# Mutating an antibody Fv against a 10 kDa chaperonin

The target was the 10 kDa chaperonin of a Phycisphaerae bacterium. Its site combined hydrophobic strand residues, a short helix and an adjoining loop rich in polar groups.

Target sequence: MTSSRSSVKSIEVVEPLGDRVLVRKDEDRKVTKVGIHLPDKMEIPTLTGRIVAISAQVENDVDYPIQQYDKVLFNPKRSIPVDFEGDNRLFVIPVEDVVAVFRKED

Starting Fv: VH: QVQLVQSGAEVKKPGASVKVSCKASGYTYTDDEISWVRQAPGQGLEWMGWIFFHAGVASYNQKLQGRVTMTTDTSTSTAYMELRSLRSDDTAVYYCARGLEPDFTSFGYWGQGTLVTVSS VL: DIVMTQSPDSLAVSLGERATINCKSSQSLNLRSSAVNRVTWYQQKPGQPPKLLIYWTSKRASGVPDRFSGSGSGTDFTLTISSLQAEDVAVYYCQSAWRTKRTFGQGTKLEIK

In silico complex, binder last:
């Protein structure tokens, strides 16, 4: 018997339900605003990320002017972390806690 | 050098399934989607769906809903598209495509295409 | 779902002249007042995958000649080739991205008159 961890792929699909979106949070900053490089375990928390999935309810509701890959600012209070294949940057967030969309800059 | 390399051509009978692979090389997948697009002979492009590589989340063209499954294998940087219950009108070249920063929904990298022929 | 309709289906233009290809969406692609419309243009030659020309309605992809330009908003989008070259003979596709869905136009074949 070989190690089961490397030989079997589990297909898990993350699908937000209700009025929710899936956000991939941006990495925390490693450098302070004055250029001091922080230790790996000390990071400045960010509340920004990109929407990677939208529930069917949000997708069909014209009152939510957001879409996939919008860069957003979000309130983390009710965010639910998702661990997918060791990725710890995924969060399911109530859509009302997505509080701003960043404008594309030229 | 970024490349998307797809599996080889396949010949299938109606009712069978096909699974096409798309392996990235010269590039580490990040926050991006892999889309699958097909083109029947002499016809236009048809978007089949996307899968976000690191989240296992996908969205499909409604016309194909129930027949298509997209998956990824992060350990091999490979995306897969499986189309089931094949019909003769599924004969097409199947492409995988990847979006460019800053617009992940515009496909700047394309695989070479995989011809799938469905015939009795 | 959004339908993208191109016009014309085919177009013949003399070398050095302007070619104009239109693409119309079945609904407005304005998501919010500050958002760019996610409309993309591709060029495809026989036996090749599509090549990205224009993204975000009007931004040229790297390496795309200045004679290619895109414009539009809402439902009406245009690809313009200001001075047609022989190598521009191809089929051109528009594509929308809306929420989680993508839709291609049916294509426009461009030929030398």
């Amino acid at each position: 018997m070989t190690s089961s961890r490397s030989s079997v792929k589990s297909i898990e699909v993350v699908e937000p339900l209700g009025d929710r979106v899936l956000v991939r949070k941006d990495e925390d900053r490693k450098v302070t605003k004055v250029g001091i490089h922080l230790p790996d375990k000390m990071e400045i928390p960010t509340l920004t990320g990109r929407i990677v999935a939208i529930s069917a309810q949000v997708e069909n509701d014209v009152d939510y002017p957001i879409q996939q890959y919008d860069k957003v600012l979000f309130n983390p209070k009710r965010s639910i972390p998702v661990d997918f294949e060791g990725d710890n940057r995924l969060f399911v967030i109530p859509v009302e806690d997505v509080v701003a969309v960043f404008r594309k800059e030229d | 050098q970024v490349q998307l390399v797809q599996s080889g051509a396949e010949v299938k009978k109606p009712g069978a399934s096909v699974k096409v692979s798309c392996k990235a090389s010269g590039y580490t997948y990040t926050d991006d989607e892999i889309s699958w697009v097909r083109q029947a002979p002499g016809q236009g492009l048809e978007w089949m769906g996307w899968i976000f590589f690191h989240a296992g989340v996908a969205s499909y063209n409604q016309k194909l809903q129930g027949r298509v499954t997209m998956t990824t294998d992060t350990s091999t940087s490979t995306a897969y598209m499986e189309l089931r219950s094949l019909r003769s009108d599924d004969t097409a070249v199947y492409y995988c495509a990847r979006g460019l920063e800053p617009d992940f929904t515009s496909f700047g990298y394309w695989g070479q295409g995989t011809l799938v022929t469905v015939s009795s | 779902d959004i339908v993208m309709t191109q016009s014309p289906d085919s177009l013949a233009v003399s070398l050095g002249e302007r070619a104009t290809i239109n693409c119309k969406s079945s609904q407005s692609l304005n998501l919010r007042s500050s958002a760019v419309n996610r409309v993309t243009w591709y060029q495809q030659k026989p036996g090749q995958p599509p090549k990205l020309l224009i993204y975000w309605t009007s931004k040229r992809a790297s390496g795309v000649p200045d004679r290619f330009s895109g414009s539009g908003s809402g439902t009406d989008f245009t690809l313009t080739i200001s001075s047609l070259q022989a190598e521009d003979v191809a089929v051109y596709y528009c594509q929308s991205a809306w929420r989680t869905k993508r839709t291609f136009g049916q294509g426009t074949k461009l030929e030398i008159k």

All structures, and all judgments of whether binding rose, fell or held, were computed rather than measured. Numbering is sequential along each chain. Antibody residues are marked heavy or light, and unmarked residues belong to the target. Each design was built from, and compared with, the best so far, called the working design.

## Heavy Phe104→Leu and light Ala97→Val

Heavy Phe104 rested against Arg50 and Tyr69, while light Ala97 grazed Gln67. The pair was computed to be about neutral and was not kept. The leucine retained only Tyr69, and the valine remained peripheral. The pose shifted, gaining contacts at Val62 that may have offset losses at Ile66 and Asp70.

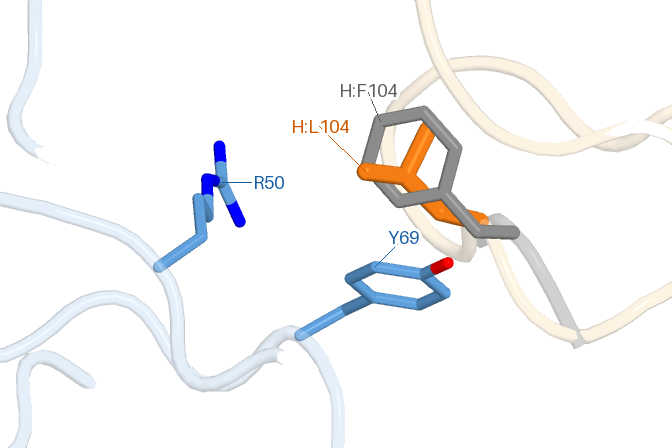
Heavy Phe104→Leu beside Arg50 and Tyr69, with the old side chain gray, the new one orange and target residues blue. Here and below, any dashes link polar atoms that lie close in one sampled model; some don't hold up in repeat predictions, and the text doesn't count them.

## Heavy Asp32→Asn and light Arg38→Asp

Heavy Asp32 only brushed Tyr69. Light Arg38 lay against Gln67, hydrogen-bonded to the Gln68 backbone and formed a salt bridge with Asp70. The mutations were expected to reduce affinity greatly. No reliable pose emerged, but placing a carboxylate near Asp70 plausibly turned attraction into repulsion.

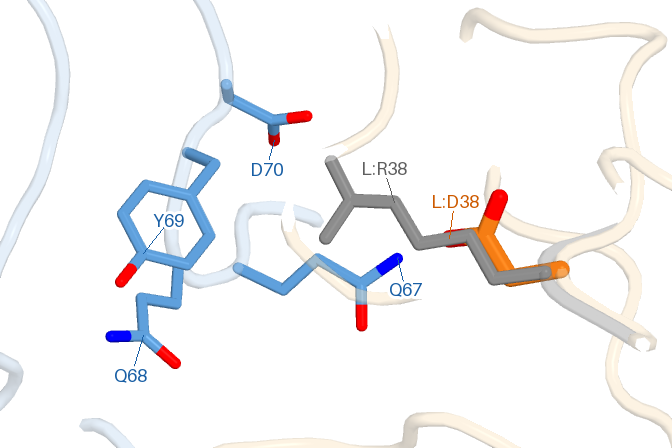
Light Arg38→Asp, laid onto the earlier pose, near Gln67, Gln68 and Asp70.

## Light Leu31→Ile and light Trp98→Tyr

Light Leu31 sat on Pro65, Ile66 and Gln67, and light Trp98 skimmed Gln67. This combination was computed to be favorable and became the working design. The isoleucine kept the same partners, while the tyrosine lightly touched Glu59, Val62 and Gln67. Light Arg99 and light Thr100 gained hydrogen bonds to Val58 and Glu59, respectively, suggesting that CDR-L3 fitted the helix better.

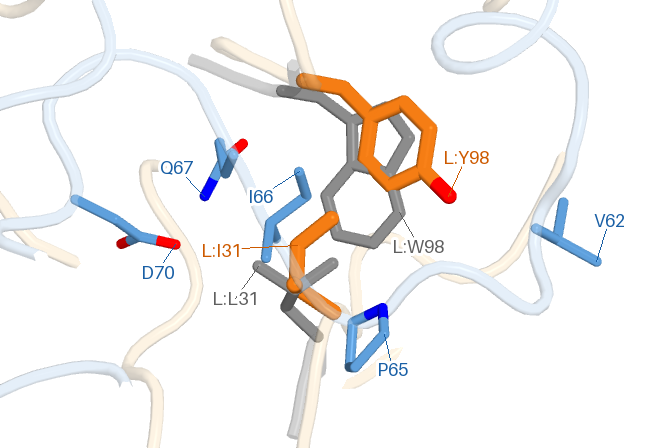
Light Leu31→Ile and light Trp98→Tyr with Val62, Pro65, Ile66 and Gln67.

## Heavy Ala55→Leu and heavy Gly99→Asn

Heavy Ala55 contacted Leu90, whereas heavy Gly99 had no consistent target partner. The pair was computed to be strongly unfavorable. Without a dependable pose, contacts could not explain this, though replacing glycine may have strained CDR-H3.

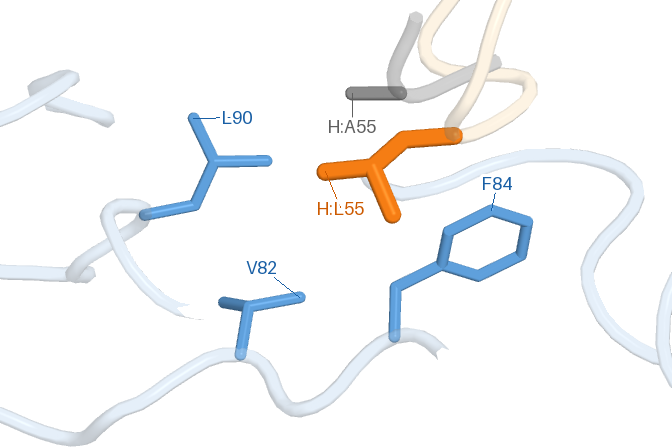
Heavy Ala55→Leu near Val82, Phe84 and Leu90.

## Heavy Ala55→Leu and light Arg99→Lys

Heavy Ala55 touched Leu90, and light Arg99 hydrogen-bonded to the backbones of Val58, Asp61, Tyr64 and Ile66. The design was expected to reduce affinity and was set aside. The leucine added Phe84, but the lysine missed Ile66, and heavy Phe52 lost Arg24. Those losses perhaps outweighed the extra packing in this background.

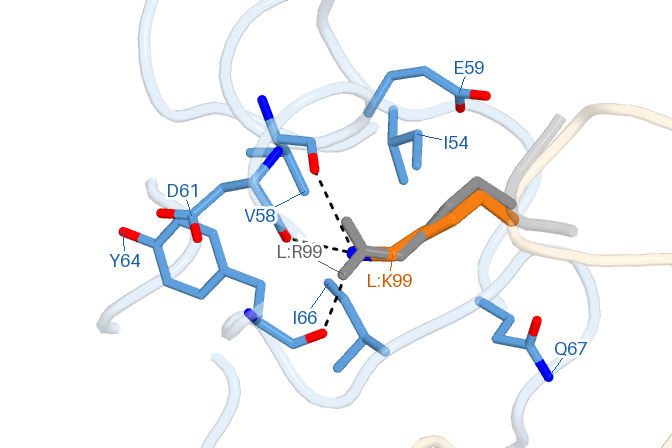
Light Arg99→Lys among Val58, Asp61, Tyr64 and Ile66.

## Heavy Phe104→Glu and light Arg99→Lys

Heavy Phe104 leaned on Tyr69, while light Arg99 held the backbone of the helix and loop. These changes were computed to be highly unfavorable, and the complex could not be placed with confidence. Burying a charge against Tyr69 may have been costly where hydrophobic leucine had been tolerated.

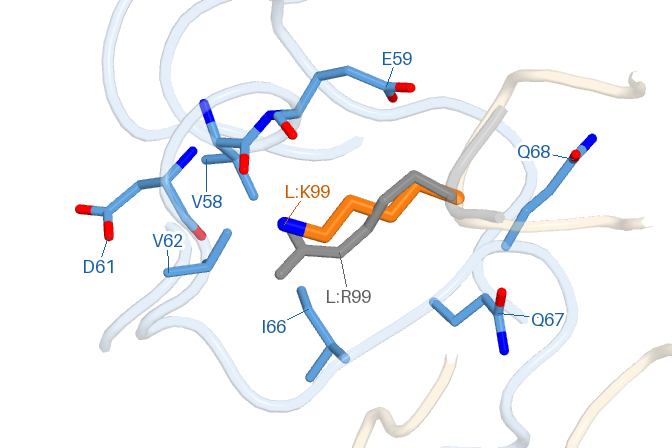
Light Arg99→Lys, laid onto the earlier pose, near Val58, Asp61 and Ile66.

## Heavy Gly56→Pro and light Ala97→Ser

In the working design, heavy Gly56 made glancing contact with Glu12 and Val13, as light Ala97 did with Gln67. The mutations were expected to enhance affinity, and both were carried forward. The proline nestled against Val14 and Phe84 and restored a backbone hydrogen bond to Val14 seen in the starting design. The serine stayed marginal. Proline's rigid, nonpolar ring may have steadied CDR-H2, although its effect was not isolated.

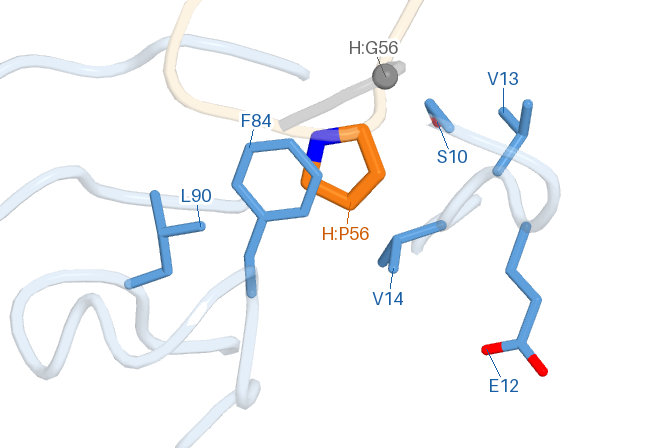
Heavy Gly56→Pro beside Val13, Val14, Phe84 and Leu90.

## Light Arg38→Lys and light Arg102→Tyr

Both arginines hydrogen-bonded to Gln68, and light Arg38 also paired with Asp70. Replacing them was computed to be very unfavorable. No trustworthy pose resulted. Lysine preserved the charge, so the cost may have come from losing arginine's hydrogen-bonding geometry at either position.

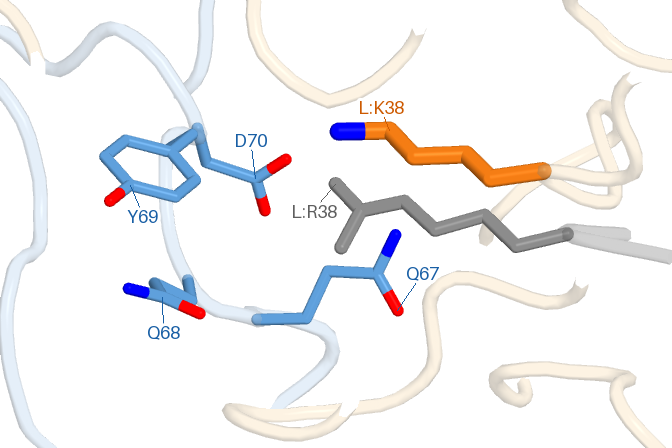
Light Arg38→Lys with Gln67, Gln68, Tyr69 and Asp70.

## Light Trp56→Gln and light Thr100→Arg

Light Trp56 scarcely reached Lys104, while light Thr100 packed against Ile54 and hydrogen-bonded to Glu59. The pair was expected to reduce affinity. The glutamine found no lasting partner, and the arginine formed a salt bridge with Glu15 in a shifted pose. That bridge apparently did not replace threonine's compact fit beside the helix.

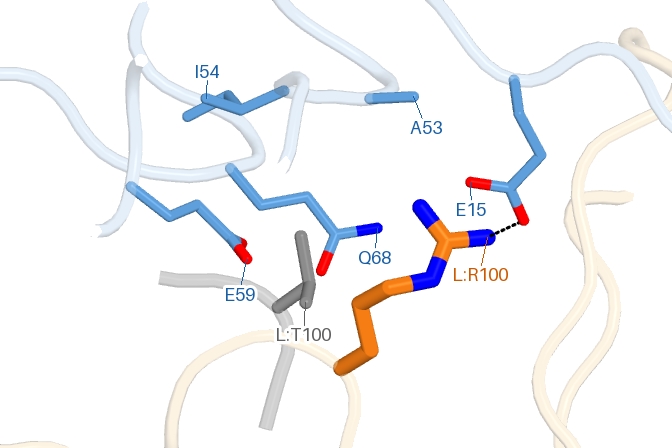
Light Thr100→Arg with Glu15, Ile54 and Glu59.

## Heavy Asp31→Tyr and light Arg99→Trp

Heavy Asp31 lightly touched Arg24 and Tyr69, and light Arg99 bonded to backbone groups between Val58 and Ile66. The design was computed to be markedly unfavorable. The tyrosine gained hydrogen bonds to Arg24 and Asp26. The tryptophan packed into the site and bonded to Glu59 but lost the backbone network, probably the larger effect.

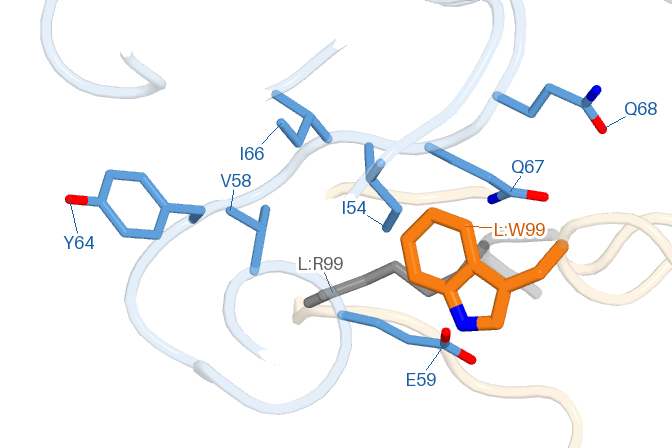
Light Arg99→Trp among Ile54, Glu59, Ile66 and Gln67.

## Heavy Asp32→Pro and heavy Ala55→Lys

Heavy Asp32 grazed Tyr69, and heavy Ala55 sat against Leu90. These mutations were expected to reduce affinity sharply. The pose was uncertain, but proline may have distorted CDR-H1, or lysine's charge may have suited the hydrophobic patch poorly.

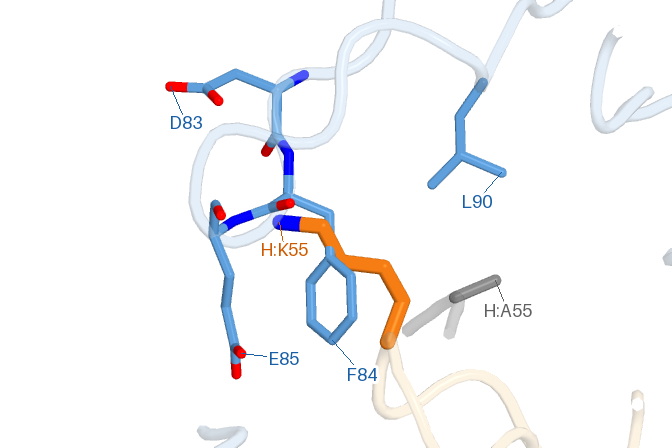
Heavy Ala55→Lys, laid onto the earlier pose, near Phe84 and Leu90.

## Heavy Trp50→Arg and heavy Pro102→Thr

Heavy Trp50 lay against Gln68, while heavy Pro102 just reached Lys104. The result was computed to be strongly unfavorable, with no reliable pose to inspect. Losing either the broad aromatic surface or proline's constraint on CDR-H3 could have contributed.

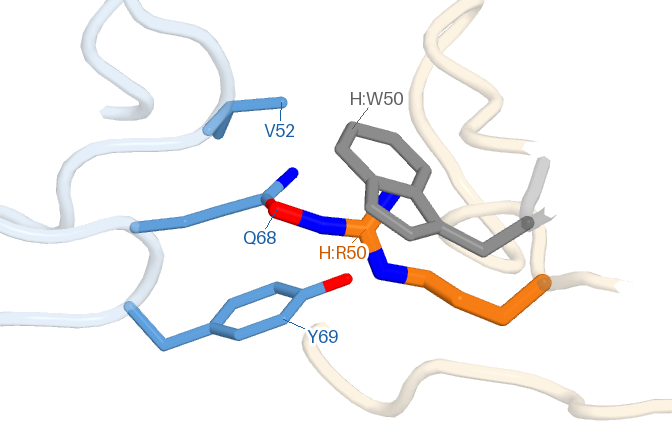
Heavy Trp50→Arg beside Val52, Gln68 and Tyr69.

## Light Arg38→Asn and light Tyr98→Gly

Light Arg38 engaged Gln67, Gln68 and Asp70, and light Tyr98 brushed Glu59 and Val62. The pair was expected to reduce affinity substantially. In a shifted pose, the asparagine bonded to Gln67 and the glycine to the Gln68 backbone. These bonds seemingly could not repay the lost Asp70 bridge and heavy-chain packing against Val14.

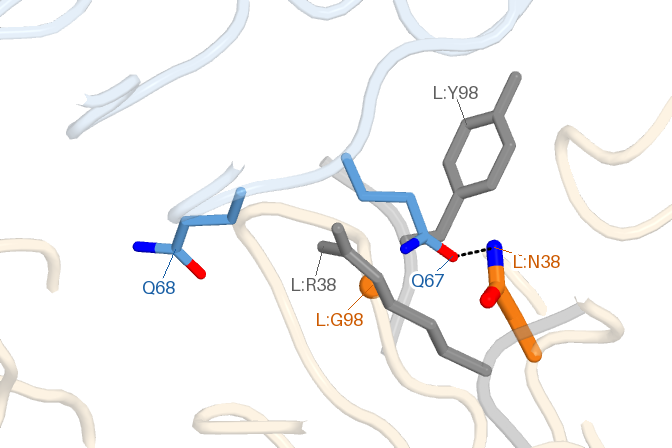
Light Arg38→Asn and light Tyr98→Gly near Gln67 and Gln68, with the old binder laid onto the new pose.

## Light Ile31→Arg and light Arg32→Asn

Light Ile31 covered Pro65 through Gln67, while light Arg32 bonded to the Pro65 backbone, touched Val101 and paired with Asp70. The changes were computed to be highly unfavorable. The new arginine paired with Glu59, and the asparagine met Val62 and Pro65. The pose moved and light Arg38 also lost Asp70, suggesting that the placement of positive charge mattered.

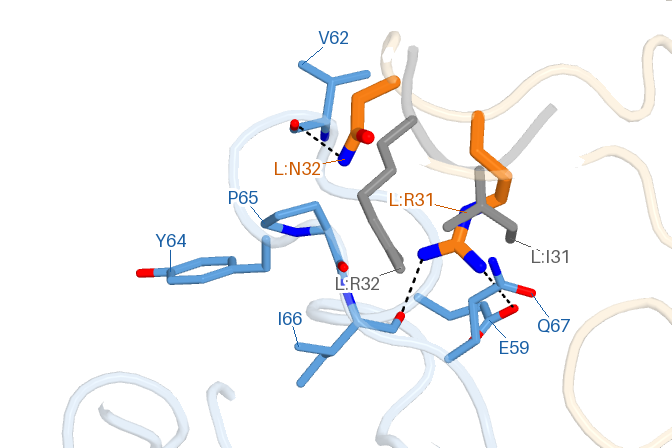
Light Ile31→Arg and light Arg32→Asn near Glu59, Val62 and Pro65, with the old binder laid onto the new pose.

## Heavy Ala55→Leu and light Arg99→Lys

Heavy Ala55 still contacted Leu90, and light Arg99 still held its backbone network, but the working design now contained heavy Pro56 and light Ser97. This time the pair was expected to enhance affinity and was adopted. The leucine met Arg24, while heavy Pro56 took over Leu90. The lysine kept hydrogen bonds to Val58, Asp61 and Tyr64, as it had when this pair was first tried. The reversal may therefore reflect the neighboring proline redirecting the leucine.

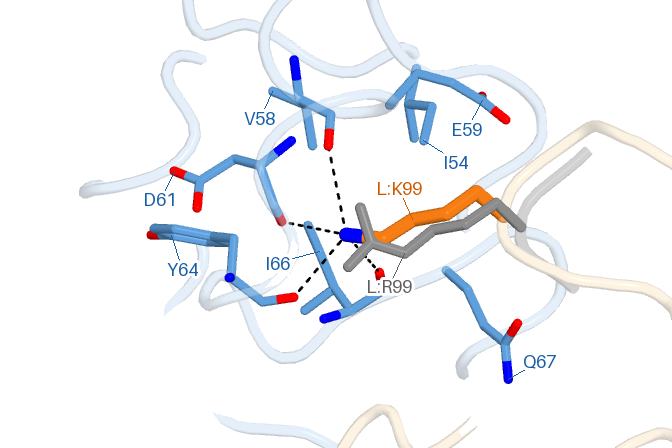
Light Arg99→Lys with Ile54, Val58, Asp61 and Tyr64.

## Heavy Phe104→Tyr and light Arg38→Leu

Heavy Phe104 rested on Tyr69, and light Arg38 contacted Gln67, Gln68 and Asp70. The design was computed to be unfavorable. The tyrosine kept Tyr69 and the leucine kept Gln67, making the missing Gln68 hydrogen bond and Asp70 salt bridge the likelier cause.

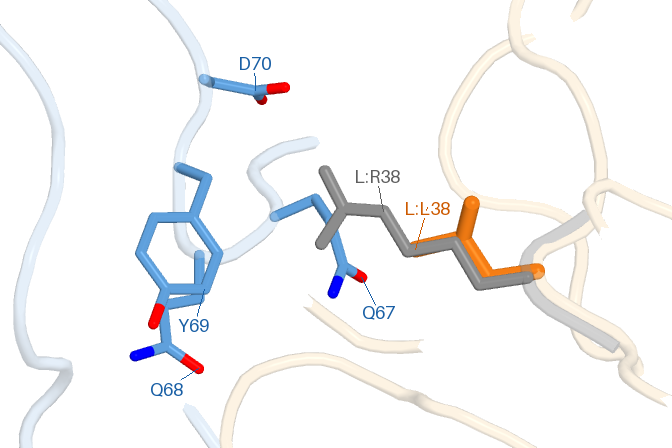
Light Arg38→Leu beside Gln67, Gln68 and Asp70.

## The resulting design

The best design carried heavy Ala55→Leu and Gly56→Pro, together with light Leu31→Ile, Ala97→Ser, Trp98→Tyr and Arg99→Lys. Together these were expected to enhance affinity greatly over the start, though the modelled interface was only moderately confident.

Final Fv: VH: QVQLVQSGAEVKKPGASVKVSCKASGYTYTDDEISWVRQAPGQGLEWMGWIFFHLPVASYNQKLQGRVTMTTDTSTSTAYMELRSLRSDDTAVYYCARGLEPDFTSFGYWGQGTLVTVSS VL: DIVMTQSPDSLAVSLGERATINCKSSQSLNIRSSAVNRVTWYQQKPGQPPKLLIYWTSKRASGVPDRFSGSGSGTDFTLTISSLQAEDVAVYYCQSSYKTKRTFGQGTKLEIK

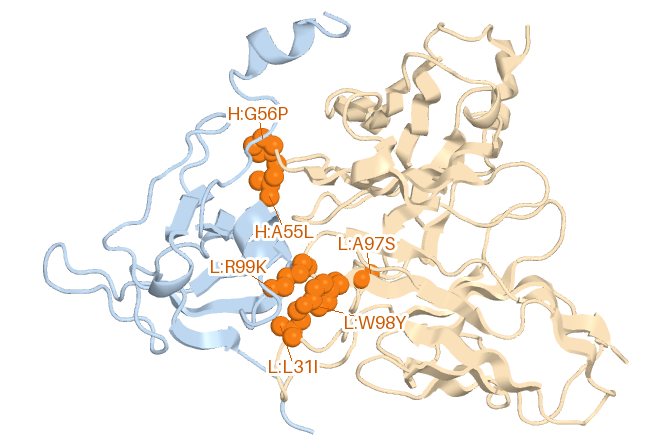
The final complex, with the target pale blue, the binder pale orange and side chains that differ from the start as orange spheres.

## What this target wants

On the light chain, the predictions favored arginines at 32 and 38 facing Asp70, an aliphatic residue at 31 over Pro65 through Gln67, and a compact threonine at 100 beside Glu59. Light 99 suited a long, positively charged hydrogen-bond donor reaching the target backbone, either arginine or lysine depending on the background.

On the heavy chain, they favored nonpolar Leu55, Pro56 and Val57 against the surface around Arg24, Val14, Leu90 and Val52. Heavy Trp50 at Gln68 and a hydrophobic heavy 104 at Tyr69 also appeared worth keeping.

The predictions disfavored designs that replaced light Arg38, put charges at packing positions or traded backbone hydrogen bonds for aromatic bulk. Because mutations came in pairs, these preferences remain inferences and may change with neighboring residues.